User: The target is a VOC domain-containing protein from leotiomyceta.

Target sequence: MTGSNNAPRINLVRIAHVFYSHQDITKAHEFLLDFGFQEVKRVGKDIYYRGTSSQPFVYCARHGKKDVFGGAAFVVESEADLVAAQELPGATEIYNLNHAPGGGRCVTFHDPVDGFPFHLVYGQTPYADEKAFPQLDFNFPTEKHRPGNETQRLQKGK

Starting binder: DDDDDEALERVIRILRSIVRSWRNMMRIVESFLDEDDEDDRERRRRFRRIEREMRELVEELERRRPDTEEERREARRIFAAAFQAIASSVREDD

Predicted complex (target, then binder):
Amino acid sequence: MTGSNNAPRINLVRIAHVFYSHQDITKAHEFLLDFGFQEVKRVGKDIYYRGTSSQPFVYCARHGKKDVFGGAAFVVESEADLVAAQELPGATEIYNLNHAPGGGRCVTFHDPVDGFPFHLVYGQTPYADEKAFPQLDFNFPTEKHRPGNETQRLQKGK
Amino acid sequence: DDDDDEALERVIRILRSIVRSWRNMMRIVESFLDEDDEDDRERRRRFRRIEREMRELVEELERRRPDTEEERREARRIFAAAFQAIASSVREDD
């Protein structure tokens, strides 16, 4: 599939959030808190977590029968991108995220390579209680951390 | 100990799924970016940077294999920060 010439143009901005099903939702909750996420909402079997940015949530943990990746959501630049996305093979019509933190509108289709749900979202309300996050430098060296605990250059780029 | 290792393995698996999803989505979007359009060139650079940063994070976590509580705390900061850095990086208006 060359897709590109026949596919509608969609202007992607960033990753919005991901979904993951967990058999042991209690253990999942504990590890997400341990890894720095913060619970913001529970709806049925779903627990929504935010990081430290204004993104309304970044992770949705669902209590299910297996530990399975449930797909990813991506922010688009405008409502027009959602309209265009409806033309993707197997795409849904635009729908509202009524139960998710921040709401917003969404078109869902499936990753043509791996088959996971891909959600394109627009219009999420930012989380008002923004927390300071330690500045993340692009400190992703291939070197291991030294026992001396000397972190070199963790600073915001640009 | 075994529970901590299992939690880290889950995190790594989650991150790998995210990186793969990003790459697959990028291939869809990049196929219609116009190389002569400066905005599209900037989008492509941003997309590639995001993928690289996430991939390098996964490689770092796999290599380090944090064993101490301090190392695990650092891995937690890195994992959570990935979403923050991505959101901050692409939200800026020029």

Expert: All the structures and changes in binding discussed here are predicted, not measured.

User: Would Glu60Leu disrupt binding to the target?

Expert: No, predicted binding looks undisturbed. Glu60, in the binder's second helix, only grazes the target's Pro141, Thr142 and Glu143, and leucine finds no lasting partner. The parent sequence stays.

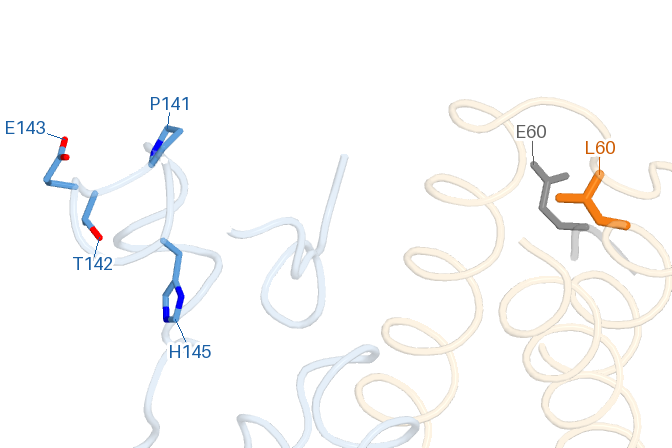
Glu60Leu near target Pro141, Thr142 and Glu143, with the old side chain gray, the new one orange and target residues blue. The close-ups each come from a single predicted structure, whose polar contacts are dashed; only those that persist from model to model count as bonds in the text.

User: After Ala80Leu, does the binder bind more or less avidly?

Expert: Apparently neither; predicted binding is about unchanged. In the third helix, alanine just brushes the target's Phe35, while leucine reaches its Gly36, Phe37 and Phe133. The added contact brings no clear benefit, so alanine stays.

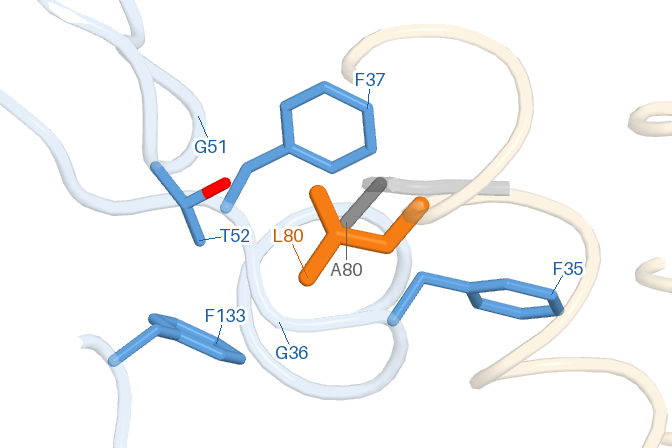
Ala80Leu with target Phe35, Gly36, Phe37 and Phe133.

User: Is the interaction likely to be reinforced by Gln84Asp?

Expert: No, it is predicted to stay much as it is. Gln84, in the third helix, hydrogen-bonds to the target's Thr52 and Ser53 backbone and rests against its Phe133. Aspartate loses Phe133 but bonds to the side chains and backbones of both loop residues, which may compensate. Glutamine stays.

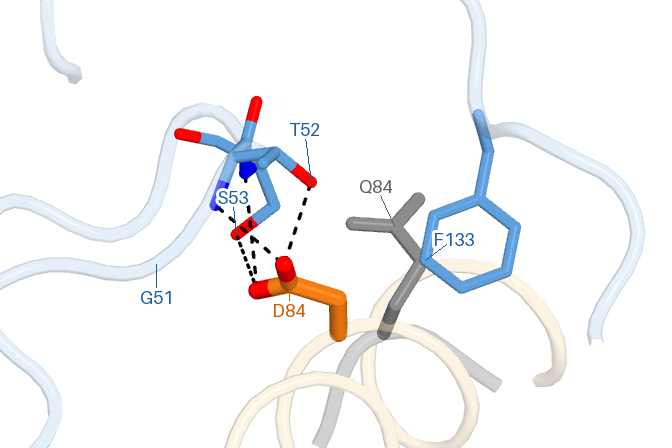
Gln84Asp with target Gly51, Thr52, Ser53 and Phe133.

User: If the binder carried Glu60Gln, would its binding get stronger?

Expert: No, computed binding would stay about the same. The binder repositions, but glutamine, like leucine, makes no persistent contact. The charge here seems dispensable, and the parent sequence stands.

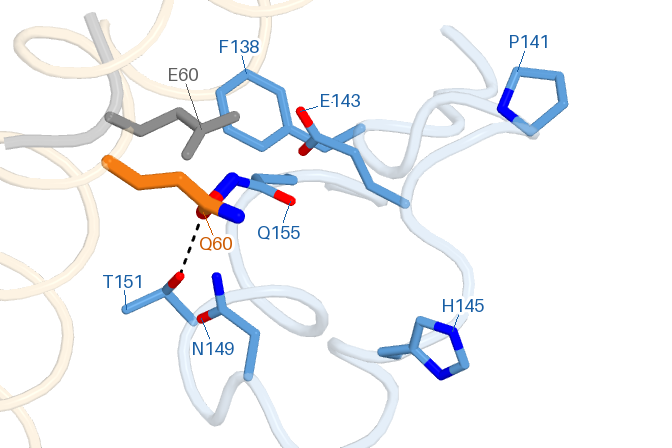
Glu60Gln near target Pro141, Glu143 and His145.

User: Would Glu53Thr disrupt binding?

Expert: No, it looks undisturbed in the prediction. Neither side chain at this second-helix position holds on to the target. The binder shifts and its Arg76 stops leaning on the target's Asp34, at no evident cost. The mutation is not kept.

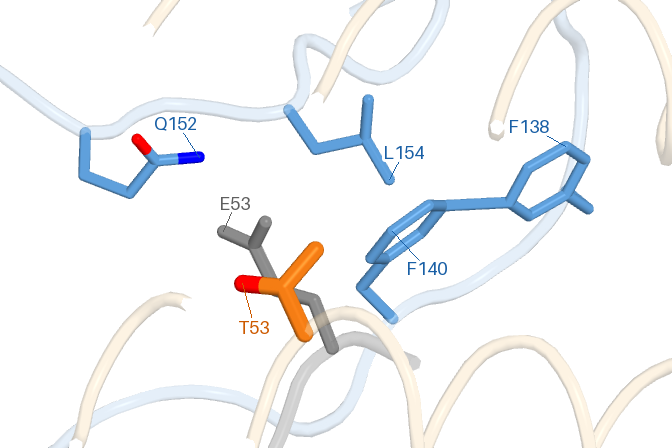
Glu53Thr near target Phe138, Phe140, Gln152 and Leu154.

User: After Glu56Arg, is binding more or less avid?

Expert: Neither, according to the prediction. Both side chains stay clear of the target, which probably explains why reversing this second-helix charge matters so little. Glutamate stays.

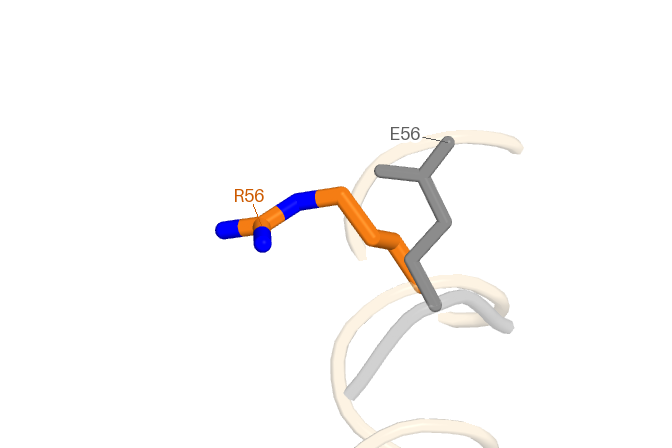
Glu56Arg, with the old binder overlaid on the new pose and no target residue near enough to draw.

User: Is Glu74Tyr likely to reinforce the interaction?

Expert: No, the modelled interaction is about as strong as before. Glu74, in the third helix, has no stable partner, whereas tyrosine lies against the target's Phe140 and Pro141. An aromatic ring suits such neighbors, so the contacts don't explain the lack of gain. The parent sequence is unchanged.

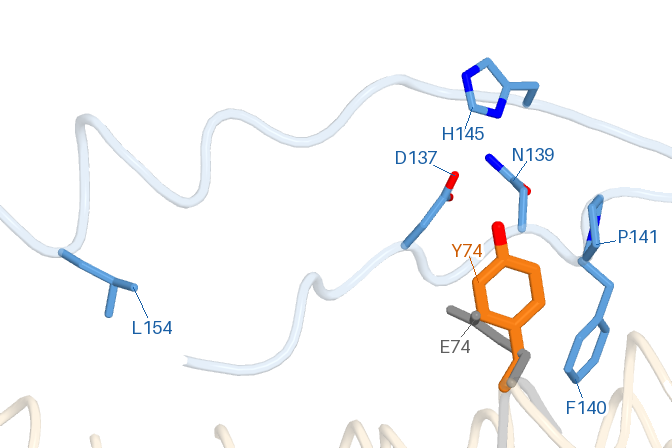
Glu74Tyr with target Asn139, Phe140 and Pro141.

User: If the binder carried Phe32Arg, would it bind more strongly?

Expert: Yes, binding is predicted to get stronger. Phe32, in the first helix, lies along the target's Pro8, Arg9 and Ile10, with a backbone hydrogen bond to Arg9. Arginine instead touches the target's Ala7 and Ile10 and hydrogen-bonds to its Pro8 backbone.

The binder also resettles. Its Asp37 gains a salt bridge with the target's Arg9, while its Phe79 and Phe83 lose contact with the target's Phe37 and Val58, respectively. A long side chain with a polar tip may suit this loop better than a ring, though the rearrangement could contribute too. This candidate becomes the parent sequence.

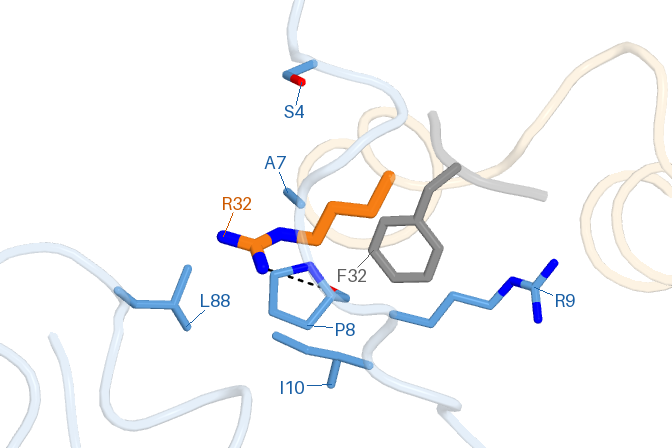
Phe32Arg with target Ala7, Pro8, Arg9 and Ile10.

User: Would Ile28Trp disrupt binding?

Expert: Yes, predicted binding is severely disrupted. Ile28, in the first helix, nestles against the target's Phe109 and Pro112. Tryptophan keeps Phe109, loses Pro112 and reaches the target's Ile10 and Leu88.

The binder moves, its Ser21 leaving the target's Phe118 and its Trp22 leaving the target's Leu12 and Arg14. The bulky ring probably pushes the helix out of its seat, and new contacts with the target's Phe69 do not make up for it. Isoleucine stays.

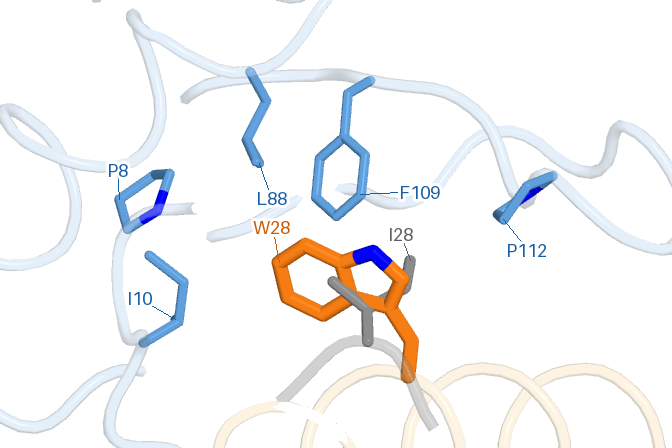
Ile28Trp with target Ile10, Leu88, Phe109 and Pro112.

User: After Ser31Ala, does the binder bind more or less avidly?

Expert: Apparently neither, as modelled. This first-helix serine only skims the target's Asn5, and alanine has no regular contact. The binder shifts, but the hydroxyl seems to contribute little. The parent sequence stands.

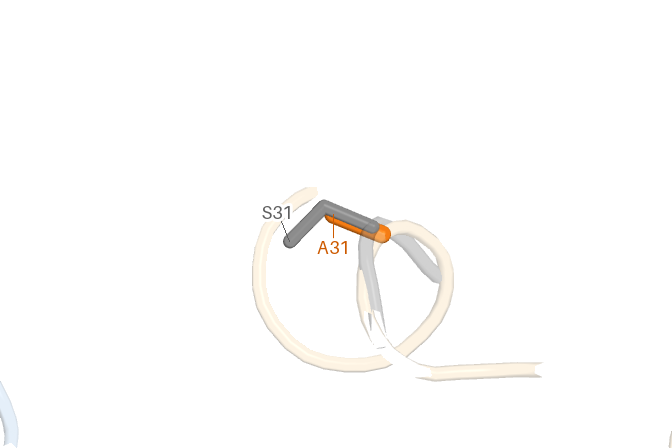
Ser31Ala, with no target residue near enough to draw.

User: Is the interaction likely to be reinforced by Ala87Phe?

Expert: Yes, the prediction has it reinforced. Ala87, in the third helix, touches the target's Phe37. Phenylalanine keeps that contact and extends to the target's Val18 and Val58, plausibly filling a hydrophobic space over the strands that alanine leaves open.

As the binder adjusts, its Ser17 gains a hydrogen bond to the target's Tyr20, and its Ser89 leaves the target's Arg14. Phe87 joins Arg32 in the parent sequence.

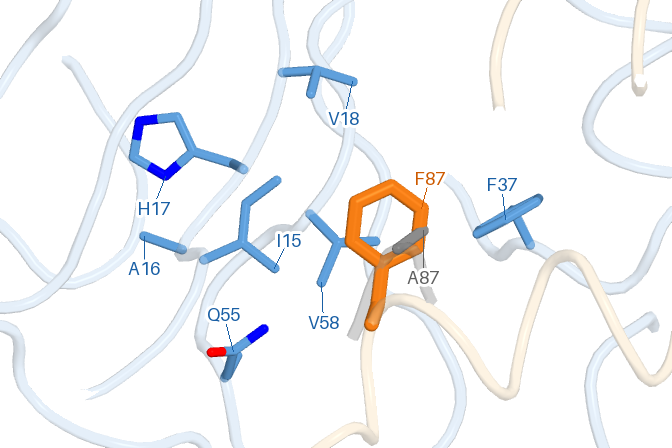
Ala87Phe with target Val18, Phe37 and Val58.

User: If this parent sequence carried Gln84Asp, would binding get stronger?

Expert: No, it is predicted to weaken instead. Gln84 now hydrogen-bonds to the backbone of the target's Phe35, Gly36 and Thr52, and sits against its Phe37. Aspartate hardly reaches the target's Thr52 and Ser53, and the binder's Phe83 loses the target's Phe31 and Phe35.

The same mutation is neutral in the starting binder, where aspartate forms its own hydrogen bonds. In the present arrangement it seems too short to replace glutamine's, so glutamine stays.

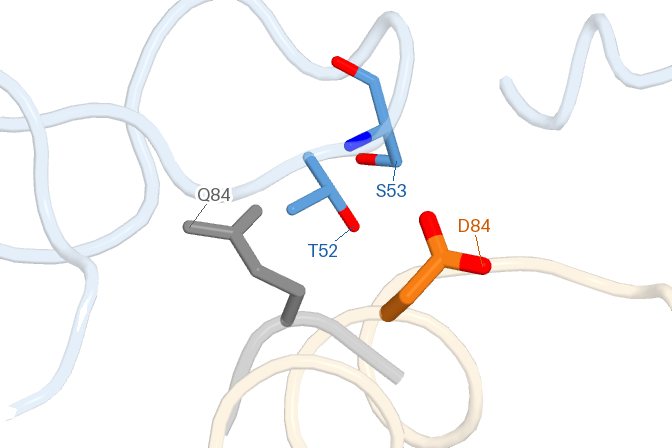
Gln84Asp near target Thr52 and Ser53, with the old binder overlaid on the new pose.

User: Would Asn24Arg disrupt binding?

Expert: No, computed binding looks undisturbed. Asn24, in the first helix, hydrogen-bonds to the target's Asp111 and Asp114. Arginine forms salt bridges with both and keeps the contacts with target Val113 and Phe118. However, the binder's Arg20 and Ile28 lose their packing against the target's Asp114 and Pro112, respectively, perhaps offsetting any gain. Asparagine stays.

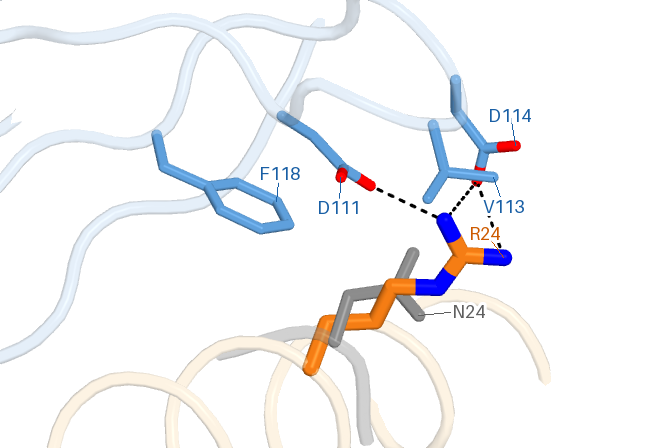
Asn24Arg with target Asp111, Val113, Asp114 and Phe118.

User: After Ala7Gln, is binding more or less avid?

Expert: Neither; predicted binding looks unchanged. Early in the binder's first helix, both side chains rest on the target's Phe31 and Phe35. The binder shifts, but the longer side chain finds no new partner, and alanine stays.

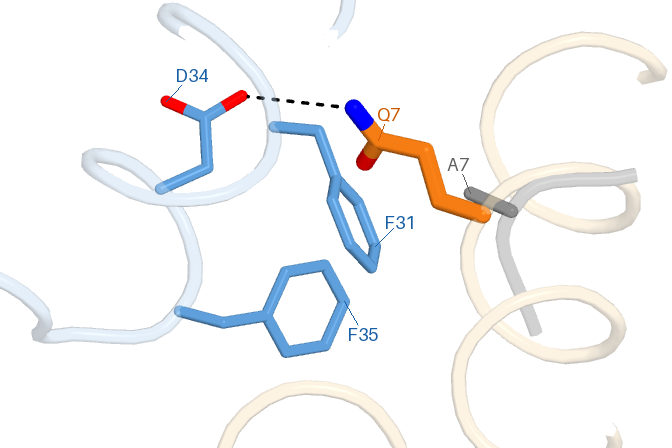
Ala7Gln with target Phe31, Asp34 and Phe35.

User: Is Arg43Lys likely to reinforce the interaction?

Expert: No, it is expected to stay about the same. Arg43, in the second helix, forms a salt bridge with the target's Glu77 but sits near its like-charged Arg9. Lysine trades both for a hydrogen bond to the target's Asn11, while the binder's Ser17 and Arg46 lose hydrogen bonds. Gains and losses seem to balance, so arginine stays.

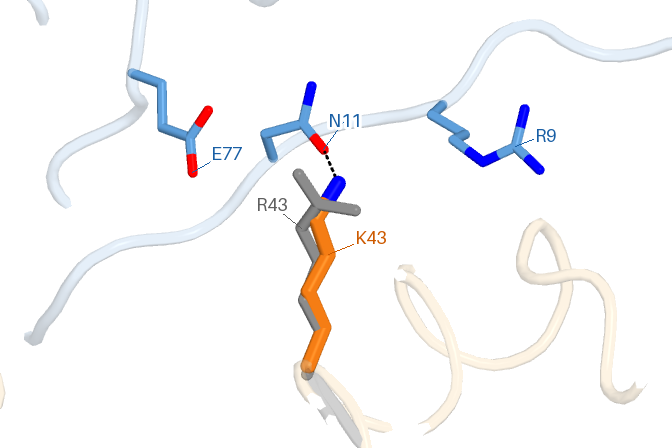
Arg43Lys with target Arg9, Asn11 and Glu77.

User: Which candidate is best overall?

Expert: The one carrying Phe32Arg and Ala87Phe. It is predicted to bind far better than the starting binder, with a confidently modelled interface.

Final binder: DDDDDEALERVIRILRSIVRSWRNMMRIVESRLDEDDEDDRERRRRFRRIEREMRELVEELERRRPDTEEERREARRIFAAAFQAIFSSVREDD

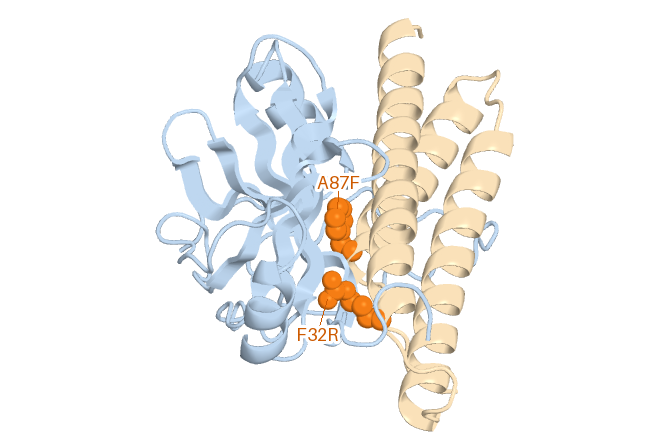
The final complex, with the target pale blue, the binder pale orange and the side chains that differ from the start as orange spheres.

User: What does this target want from a binder?

Expert: The predictions favor well-fitted hydrophobic side chains on the first and third helices. Binder Val11, Ile14 and Phe83 cover the patch around target Phe31 and Phe35, while Trp22 and Met25 meet target Leu12 and Phe74, though these positions are not varied here. Position 87 benefits from an aromatic ring reaching target Val18, Phe37 and Val58. Position 28 prefers compact isoleucine to tryptophan.

Around these, the predictions favor polar groups that reach their partners: arginine at 32 for the target's Pro8 backbone, glutamine at 84 for the backbone of its Phe35, Gly36 and Thr52, and asparagine or arginine at 24 for its Asp111 and Asp114. Binder Asp37 and Asp40 pair with target Arg9.

They argue against excess bulk at 28, and against aspartate at 84 once Arg32 and Phe87 are present. The mutations at loosely engaged positions 31, 53, 56 and 60 offer little, as does simply adding contact at 74 or 80.